Shaping a minibinder for a DeoR-like sensor domain

The target is the DeoR-like transcriptional repressor C-terminal sensor domain-containing protein of Duganella guangzhouensis.

Target sequence: MDQRCEREVDDARARARAIAQAAAAMCADGDTIILCGATAATMAEFLLSKRMRILTNSLGAAGRLMADSDNEVFFAGGVLRVNGSPLTATPDVGFVRGFYADRIFVGASGLSSLGLTAGDSEAEAAYHLLGQAREVIVLAESAQLRAGAGLYLCGLEQVSCVITDDQLAVGSLQTLLLAGTLVKQVNPRDRSCSTSLTRAGSASCGRSGGVSTFH

Starting binder, 93 residues: MRFSDEERREYKKKQKRSVMKIYIQLLVLMKEAESEEEREEFDEVFKQLIQLLKKLFGSEEAEELLRYFEQNYNTMTAEELKEEAEAMLEALR

The two are predicted to dock like this:
């Protein structure tokens, strides 16, 4: 029984790590990106070798990237949450208003046909940051996409891509595909950046087909 | 968006002030922590914040700041911590 619980935790960590790694693989030197919230902040370990401009409201990501990388890092500032949740700052609107990015990476904790949801602090932070990027990339474990809890994050039409694990329920995948949302499903046992890329109804997107690996 | 040298300096000033405020808020949270689990969580965040302080203020200034609050932390109230931090931010301008 205890070994089953530990294996399930280790499997969840592997899925979250694979999702973060796949998200980081979308980034290239010279990009400007936003890492919004604790989930997106897990990408930091995979960005250390890159040379980008990065805005984040995560203390851990900002500290790690400033210490161990050549990225130009901007910490969004704000006020810490006091209730024992992962400590991220609510962004300072005046600070972030002039920052525009190629991509924002944000975590989600629920899915319905009406959109994606997140916990209170993540939804509040995202409200200030989602409009500051050309593309919205959502990171979520498949179990979260079924639960459907939390506060409104964004509509599916605002999302360029959802990166999730290989255990996504058929109903959740259908919901995303019917909305025209690109879905990347990652395999936690695969240490390469090879992933399944799925988009319903798309003739082409200007990239190599939907089964290509990420660079 | 491109940052001029002046805009970059302004963002760095804002970052220094914001990180100082967060540092003081964390010190207050550590004083008020009710469980060892909370203290361990805050301590891990504190280690990450120290790295950010060193990068933004420079190692010498950051260590001086950390020493000051380490020496005085146990004798200061949360309100006194906030007041001292505001005075330091004003002096650093």

The site on the target includes an aromatic patch (Phe74, Phe95, Phe99), a hydrophobic surface (Phe75, Leu80, Leu87) and a helix carrying Leu59 and Met66. The binder meets it with an opening loop and two helices. Structures and binding outcomes here are all computed, with nothing measured. Every swap is in the binder, and the starting design serves as the current lead until another beats it.

Round 1. Would swapping methionine 1 to tyrosine, valine 19 to phenylalanine, isoleucine 22 to proline and lysine 55 to asparagine hurt the binder's grip?

Result: Yes, predicted binding weakens, and the swaps are dropped. In the lead, Ile22 rests against target Leu59, Phe75 and Leu80. The variant cannot be placed reliably, but proline lacks a backbone NH and may disrupt the first helix.

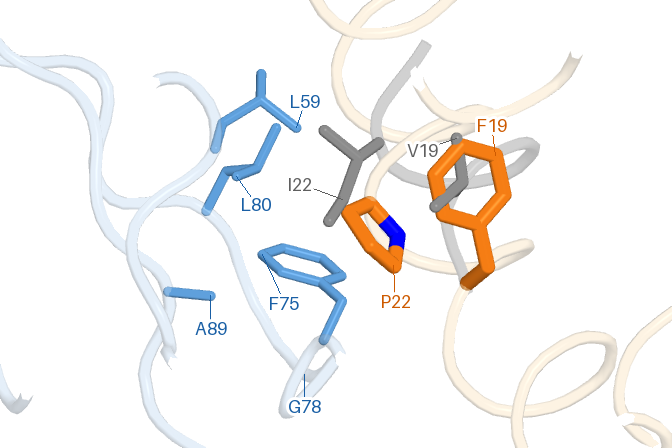
Isoleucine 22 to proline and valine 19 to phenylalanine near target Leu59 and Phe75, with old side chains gray, new ones orange and target residues blue. Dashes in these pictures mark polar contacts in a single prediction; the text goes by what most predictions agree on, which may be fewer bonds.

Round 2. What's the likely effect of methionine 1 to leucine, phenylalanine 3 to leucine and leucine 49 to phenylalanine?

Result: Likely a loss in binding, so the lead stays. Met1 and Phe3 originally cover target Phe99, while Leu49 only grazes target Leu59. The new binding position is uncertain, and no single swap can be blamed.

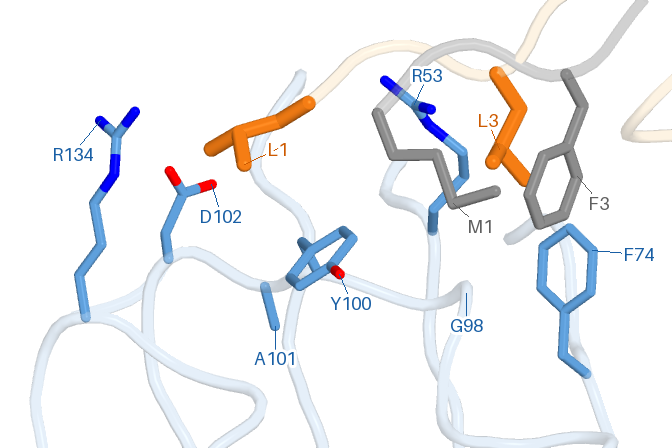
Methionine 1 and phenylalanine 3 to leucine, near target Arg53 and Phe74.

Round 3. Does swapping phenylalanine 3 to serine, glutamine 25 to methionine and leucine 52 to tryptophan leave affinity intact?

Result: No, predicted affinity drops, and the set is discarded. Leu52 fits against target Ala62, Gly63 and Met66, where tryptophan may be too bulky. Methionine also cannot replace Gln25's hydrogen bond to the target Leu80 backbone. No dependable complex emerges to check either idea.

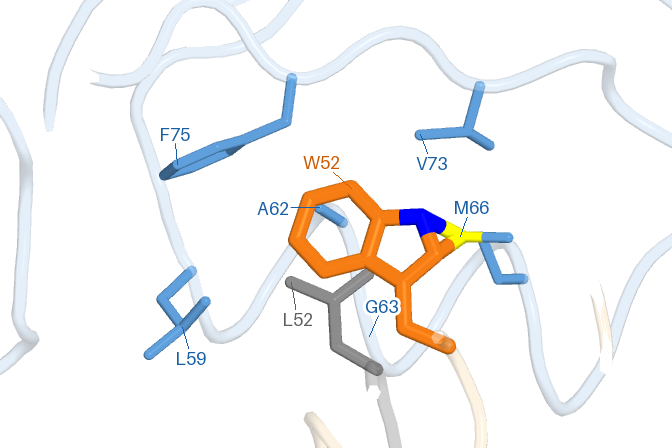
Leucine 52 to tryptophan, near target Ala62, Gly63 and Met66.

Round 4. Would leucine 26 to phenylalanine and glutamate 41 to phenylalanine loosen the binder's hold?

Result: No, predicted binding holds about steady, and the lead is unchanged. Phe41 reaches target Val82, but Phe26 only skims the surface, and Ser18 loses its hydrogen bond to target Gly78. Gains and losses may cancel.

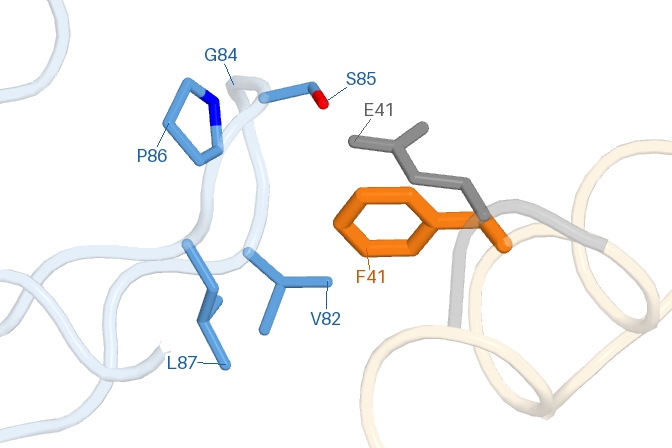
Glutamate 41 to phenylalanine, near target Val82 and Leu87.

Round 5. What should we expect from tyrosine 11 to isoleucine and glutamine 15 to tryptophan?

Result: Likely a large loss in binding, so neither is kept. Both original residues lie against target Phe74 and Phe95. The new contacts are unresolved, but removing one ring and inserting a larger one a turn away may spoil that fit.

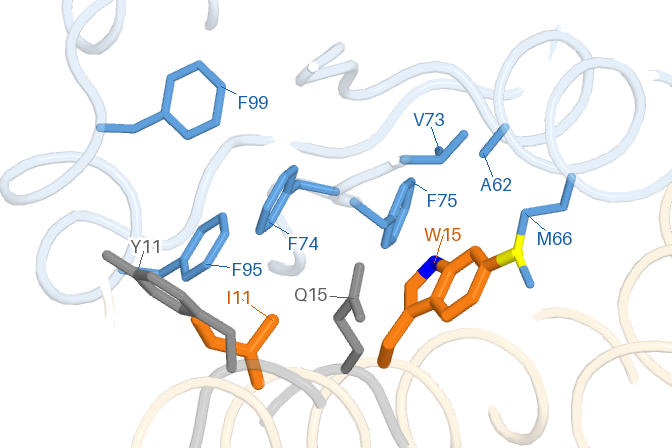
Glutamine 15 to tryptophan and tyrosine 11 to isoleucine, near target Phe74 and Phe95.

Round 6. Does affinity survive phenylalanine 3 to tyrosine and serine 18 to tyrosine?

Result: No, computed affinity falls, and the lead stands. Phe3 touches target Phe74 and Phe99, and Ser18 bonds to the target Gly78 backbone. Tyrosine may crowd that close approach, though the variant's placement is unreliable.

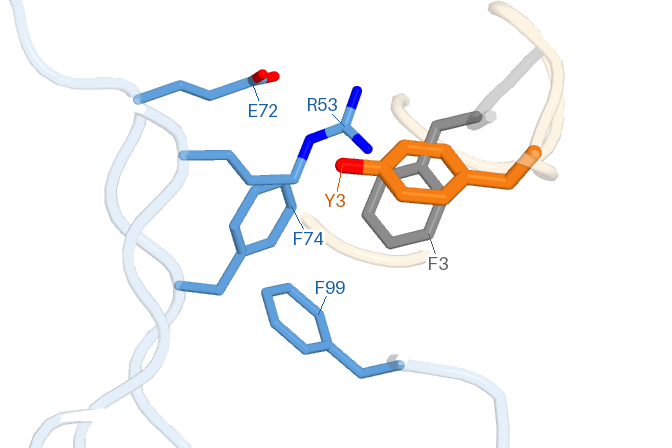
Phenylalanine 3 to tyrosine, laid onto the earlier design's pose near target Phe74 and Phe99.

Round 7. Would arginine 8 to glutamine, isoleucine 22 to aspartate, phenylalanine 42 to tyrosine and glutamine 51 to valine hurt binding?

Result: Yes, binding is expected to weaken, and none is retained. With no clear docking position, chemistry suggests two costs: losing Arg8's salt bridge to target Glu72, and putting a charge on the hydrophobic surface beneath Ile22.

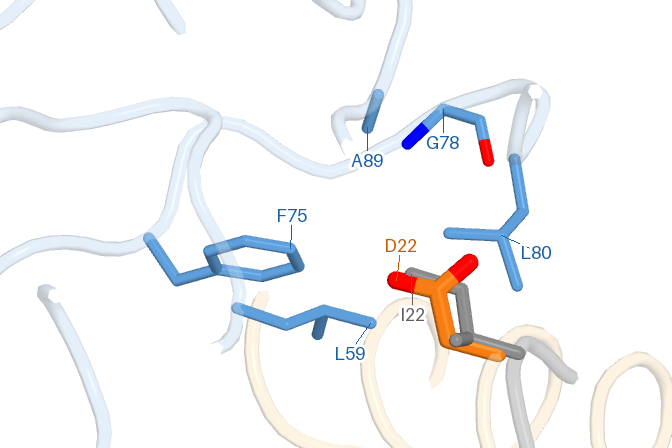
Isoleucine 22 to aspartate, near target Leu59, Phe75 and Leu80.

Round 8. What's the likely effect of isoleucine 22 to valine, glutamine 25 to isoleucine, valine 45 to tyrosine and lysine 55 to phenylalanine?

Result: A predicted loss in binding, leaving the lead in place. Gln25 and Lys55 hydrogen-bond to the target backbone at Leu80 and Met66, which nonpolar side chains cannot do. That may contribute, but the new arrangement is uncertain.

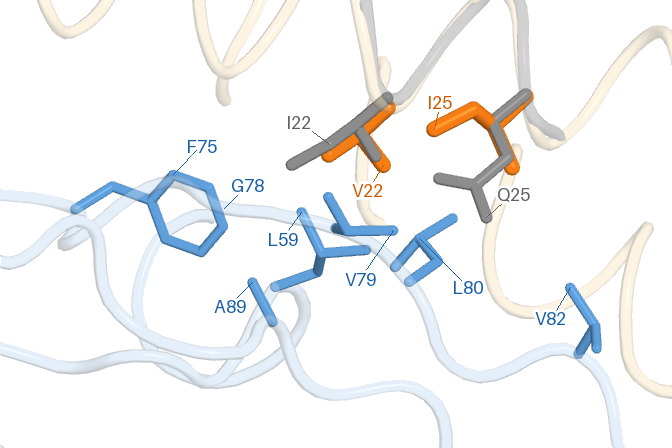
Isoleucine 22 to valine and glutamine 25 to isoleucine, laid onto the earlier design's pose near target Phe75 and Leu80.

Round 9. Do arginine 8 to valine, tyrosine 11 to valine and glutamine 51 to arginine leave affinity intact?

Result: No, modelled affinity drops, and the swaps are set aside. There is no trustworthy structure, but valine offers neither Arg8's charge for target Glu72 nor Tyr11's ring for the aromatic patch.

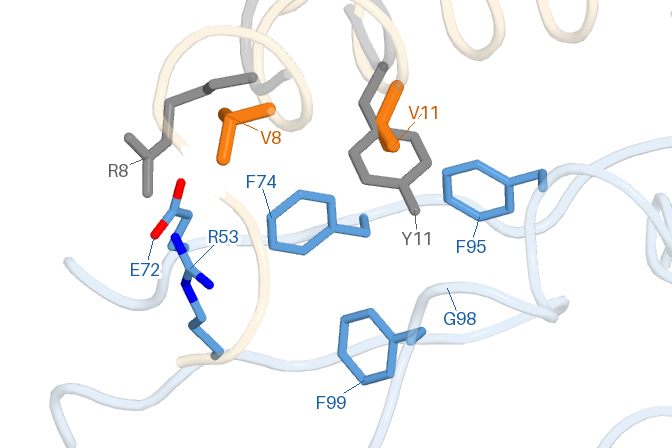
Tyrosine 11 and arginine 8 to valine, near target Glu72, Phe74 and Phe95.

Round 10. Would phenylalanine 3 to leucine and glutamine 15 to serine hurt the binder's grip?

Result: No, predicted binding improves, making this the current lead. Leu3 lies against target Arg53 and Phe74. Where Gln15 leaned on aromatic rings, Ser15 hydrogen-bonds to the target Phe75 backbone. Tyr11 and Lys14 gain bonds to target Arg97 and Gly94, although Ser18 loses its bond to target Gly78. Smaller side chains may let the helix settle closer. Leu3 also appears in round 2, so it does not guarantee a gain.

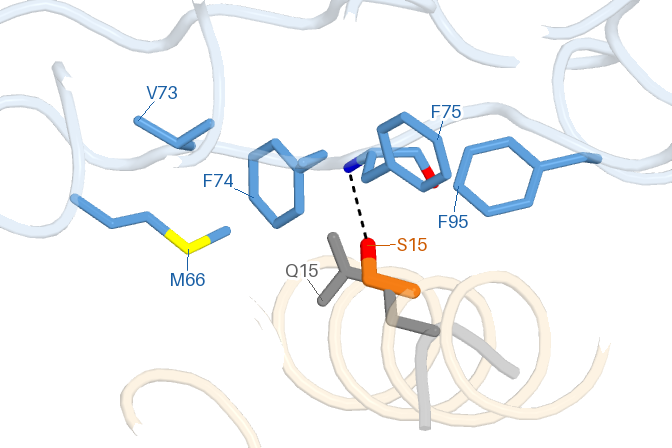
Glutamine 15 to serine, near target Phe74, Phe75 and Phe95.

Round 11. What's the likely effect of tyrosine 11 to phenylalanine, arginine 39 to glutamine and leucine 52 to isoleucine?

Result: Likely a gain in binding, and all three carry forward. Phe11 gives up tyrosine's hydrogen bonds but keeps its aromatic neighbours and adds target Gly98. Ile52 retains leucine's contacts and reaches target Leu59. Position 39 makes no lasting contact either way, so better hydrophobic fit is a plausible reason.

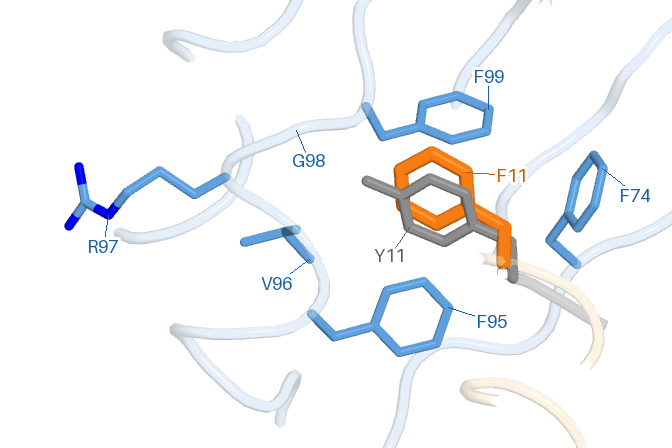
Tyrosine 11 to phenylalanine, near target Phe74, Phe95 and Phe99.

Round 12. Do arginine 2 to aspartate, glutamate 41 to glutamine, valine 45 to alanine and glutamine 51 to lysine leave affinity unchanged?

Result: No, predicted affinity increases, giving a new lead. Gln41 now settles against target Leu87, which Ala45 still touches, and Lys51 gains contact with target Gly63 and Ala67. Position 2 remains peripheral. The second helix may sit better, though Lys14 loses its bond to target Gly94.

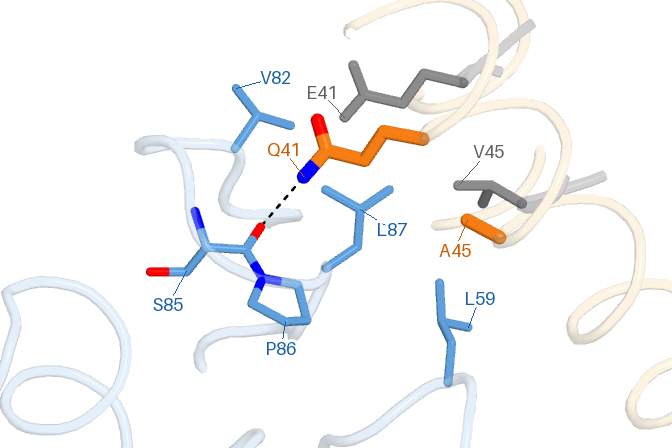
Glutamate 41 to glutamine and valine 45 to alanine, near target Val82 and Leu87.

Round 13. Would lysine 14 to arginine, serine 18 to methionine and lysine 21 to valine loosen the binder's hold?

Result: Yes, predicted binding weakens sharply, and the lead stays. Position 14 loses its hydrogen bond to target Phe95, position 18 its bond to target Gly77, and position 21 its salt bridge to target Asp92. New polar contacts elsewhere apparently cannot compensate.

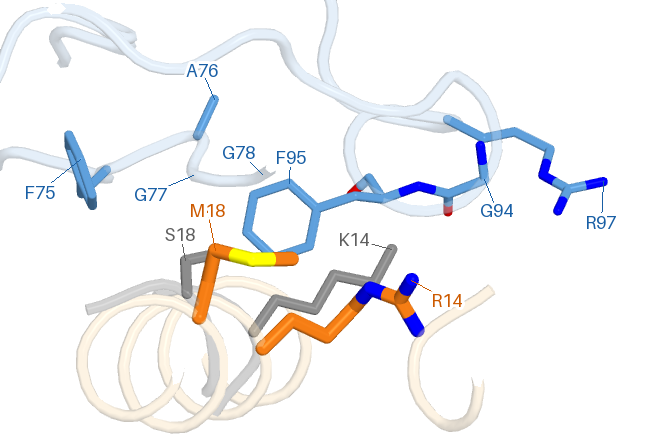
Serine 18 to methionine and lysine 14 to arginine, near target Gly77 and Phe95.

Round 14. What should we expect from valine 19 to alanine, glutamine 48 to aspartate and lysine 55 to histidine?

Result: Likely a gain in binding, and this becomes the lead. Ala19 still brushes target Phe75, Asp48 meets target Leu59 and Gly60, and His55 meets target Met66. These unchanged partners do not explain the gain. A subtle shift may, since Ser18 adds a hydrogen bond to the target Phe75 backbone and Ile52 now touches that residue.

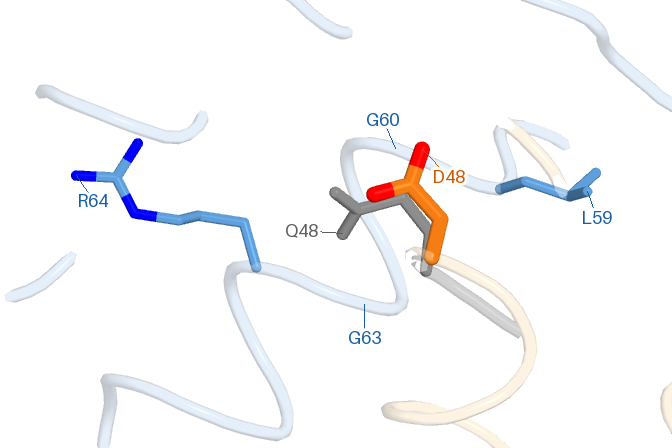
Glutamine 48 to aspartate, near target Leu59 and Gly60.

Round 15. Do serine 15 to alanine, aspartate 48 to glutamate and isoleucine 52 to valine leave affinity intact?

Result: No, computed affinity drops steeply, and none is kept. Ala15 lacks the hydroxyl that bonds to target Phe75, and shorter Val52 loses target Leu59 and Gly63. Glu48 keeps the same partners, while Lys14 loses its bond to target Phe95. Even conservative swaps can apparently unsettle a close fit.

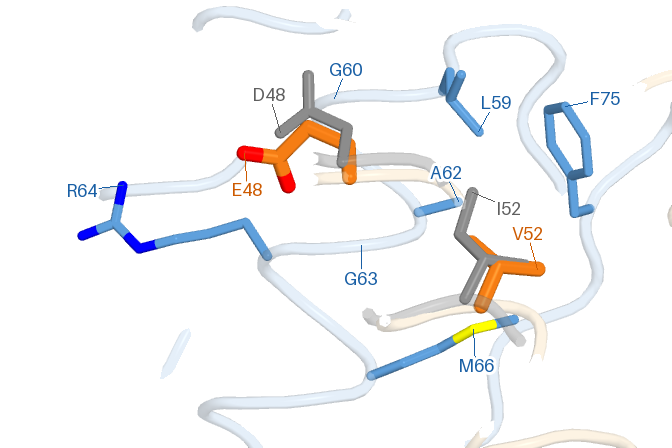
Isoleucine 52 to valine and aspartate 48 to glutamate, near target Leu59, Gly63 and Met66.

Round 16. Would phenylalanine 11 to tyrosine, serine 15 to lysine and aspartate 48 to serine hurt binding?

Result: Yes, binding is predicted to weaken, so the lead holds. The ring at 11 loses target Val96, Gly98 and Phe99, position 15 loses its bond to target Phe75, and Ser48 leaves target Gly60. The long lysine may push the first helix out of place.

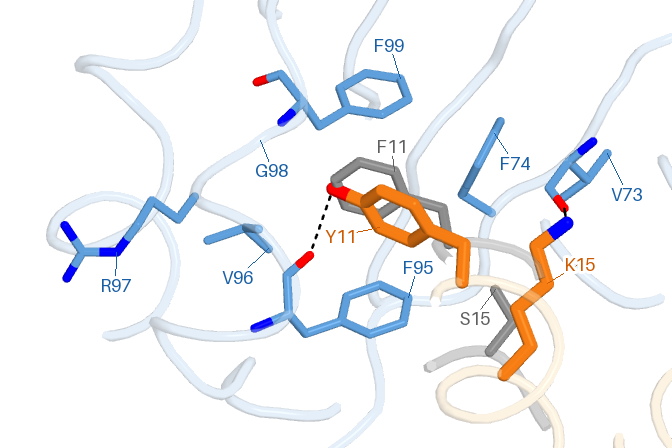
Phenylalanine 11 to tyrosine and serine 15 to lysine, near target Phe74, Phe95 and Phe99.

The best design is that of round 14, which also carries the swaps from rounds 10, 11 and 12. It is predicted to bind far better than the start, with a confidently modelled interface.

Final sequence: MDLSDEERREFKKKSKRSAMKIYIQLLVLMKEAESEEEQEQFDEAFKDLIKILKHLFGSEEAEELLRYFEQNYNTMTAEELKEEAEAMLEALR

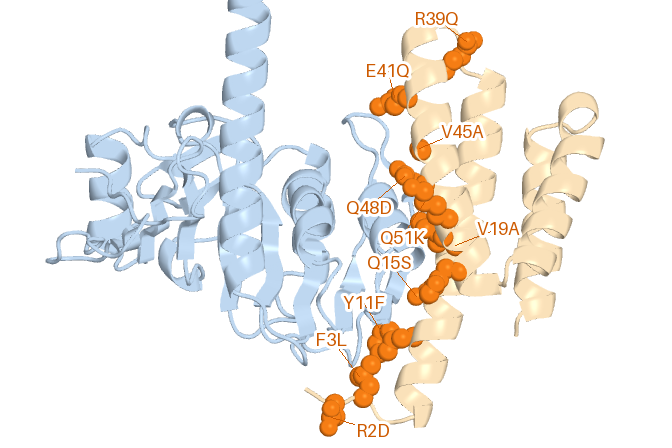
The final complex, with the target pale blue, the binder pale orange and side chains that differ from the start as orange spheres.

On the binder's first helix, the predictions favor phenylalanine at 11 for the aromatic patch and isoleucine at 22 for target Leu59, Phe75 and Leu80. They favor small hydrogen-bonding serines at 15 and 18 against the target backbone, supported by Lys14 and Gln25, with salt bridges from Arg8 and Lys21 to target Glu72 and Asp92. On the second helix, they favor Gln41 and Ala45 at target Leu87, and hydrophobic Ile52, flanked by Asp48, Lys51 and His55, against the target helix.

The predictions disfavor designs with bulky residues at 15, 18 or 52, no ring at 11, proline or a charge at 22, or swaps that remove those salt bridges or serine hydrogen bonds. Because every round combines swaps, each single-position preference remains an inference.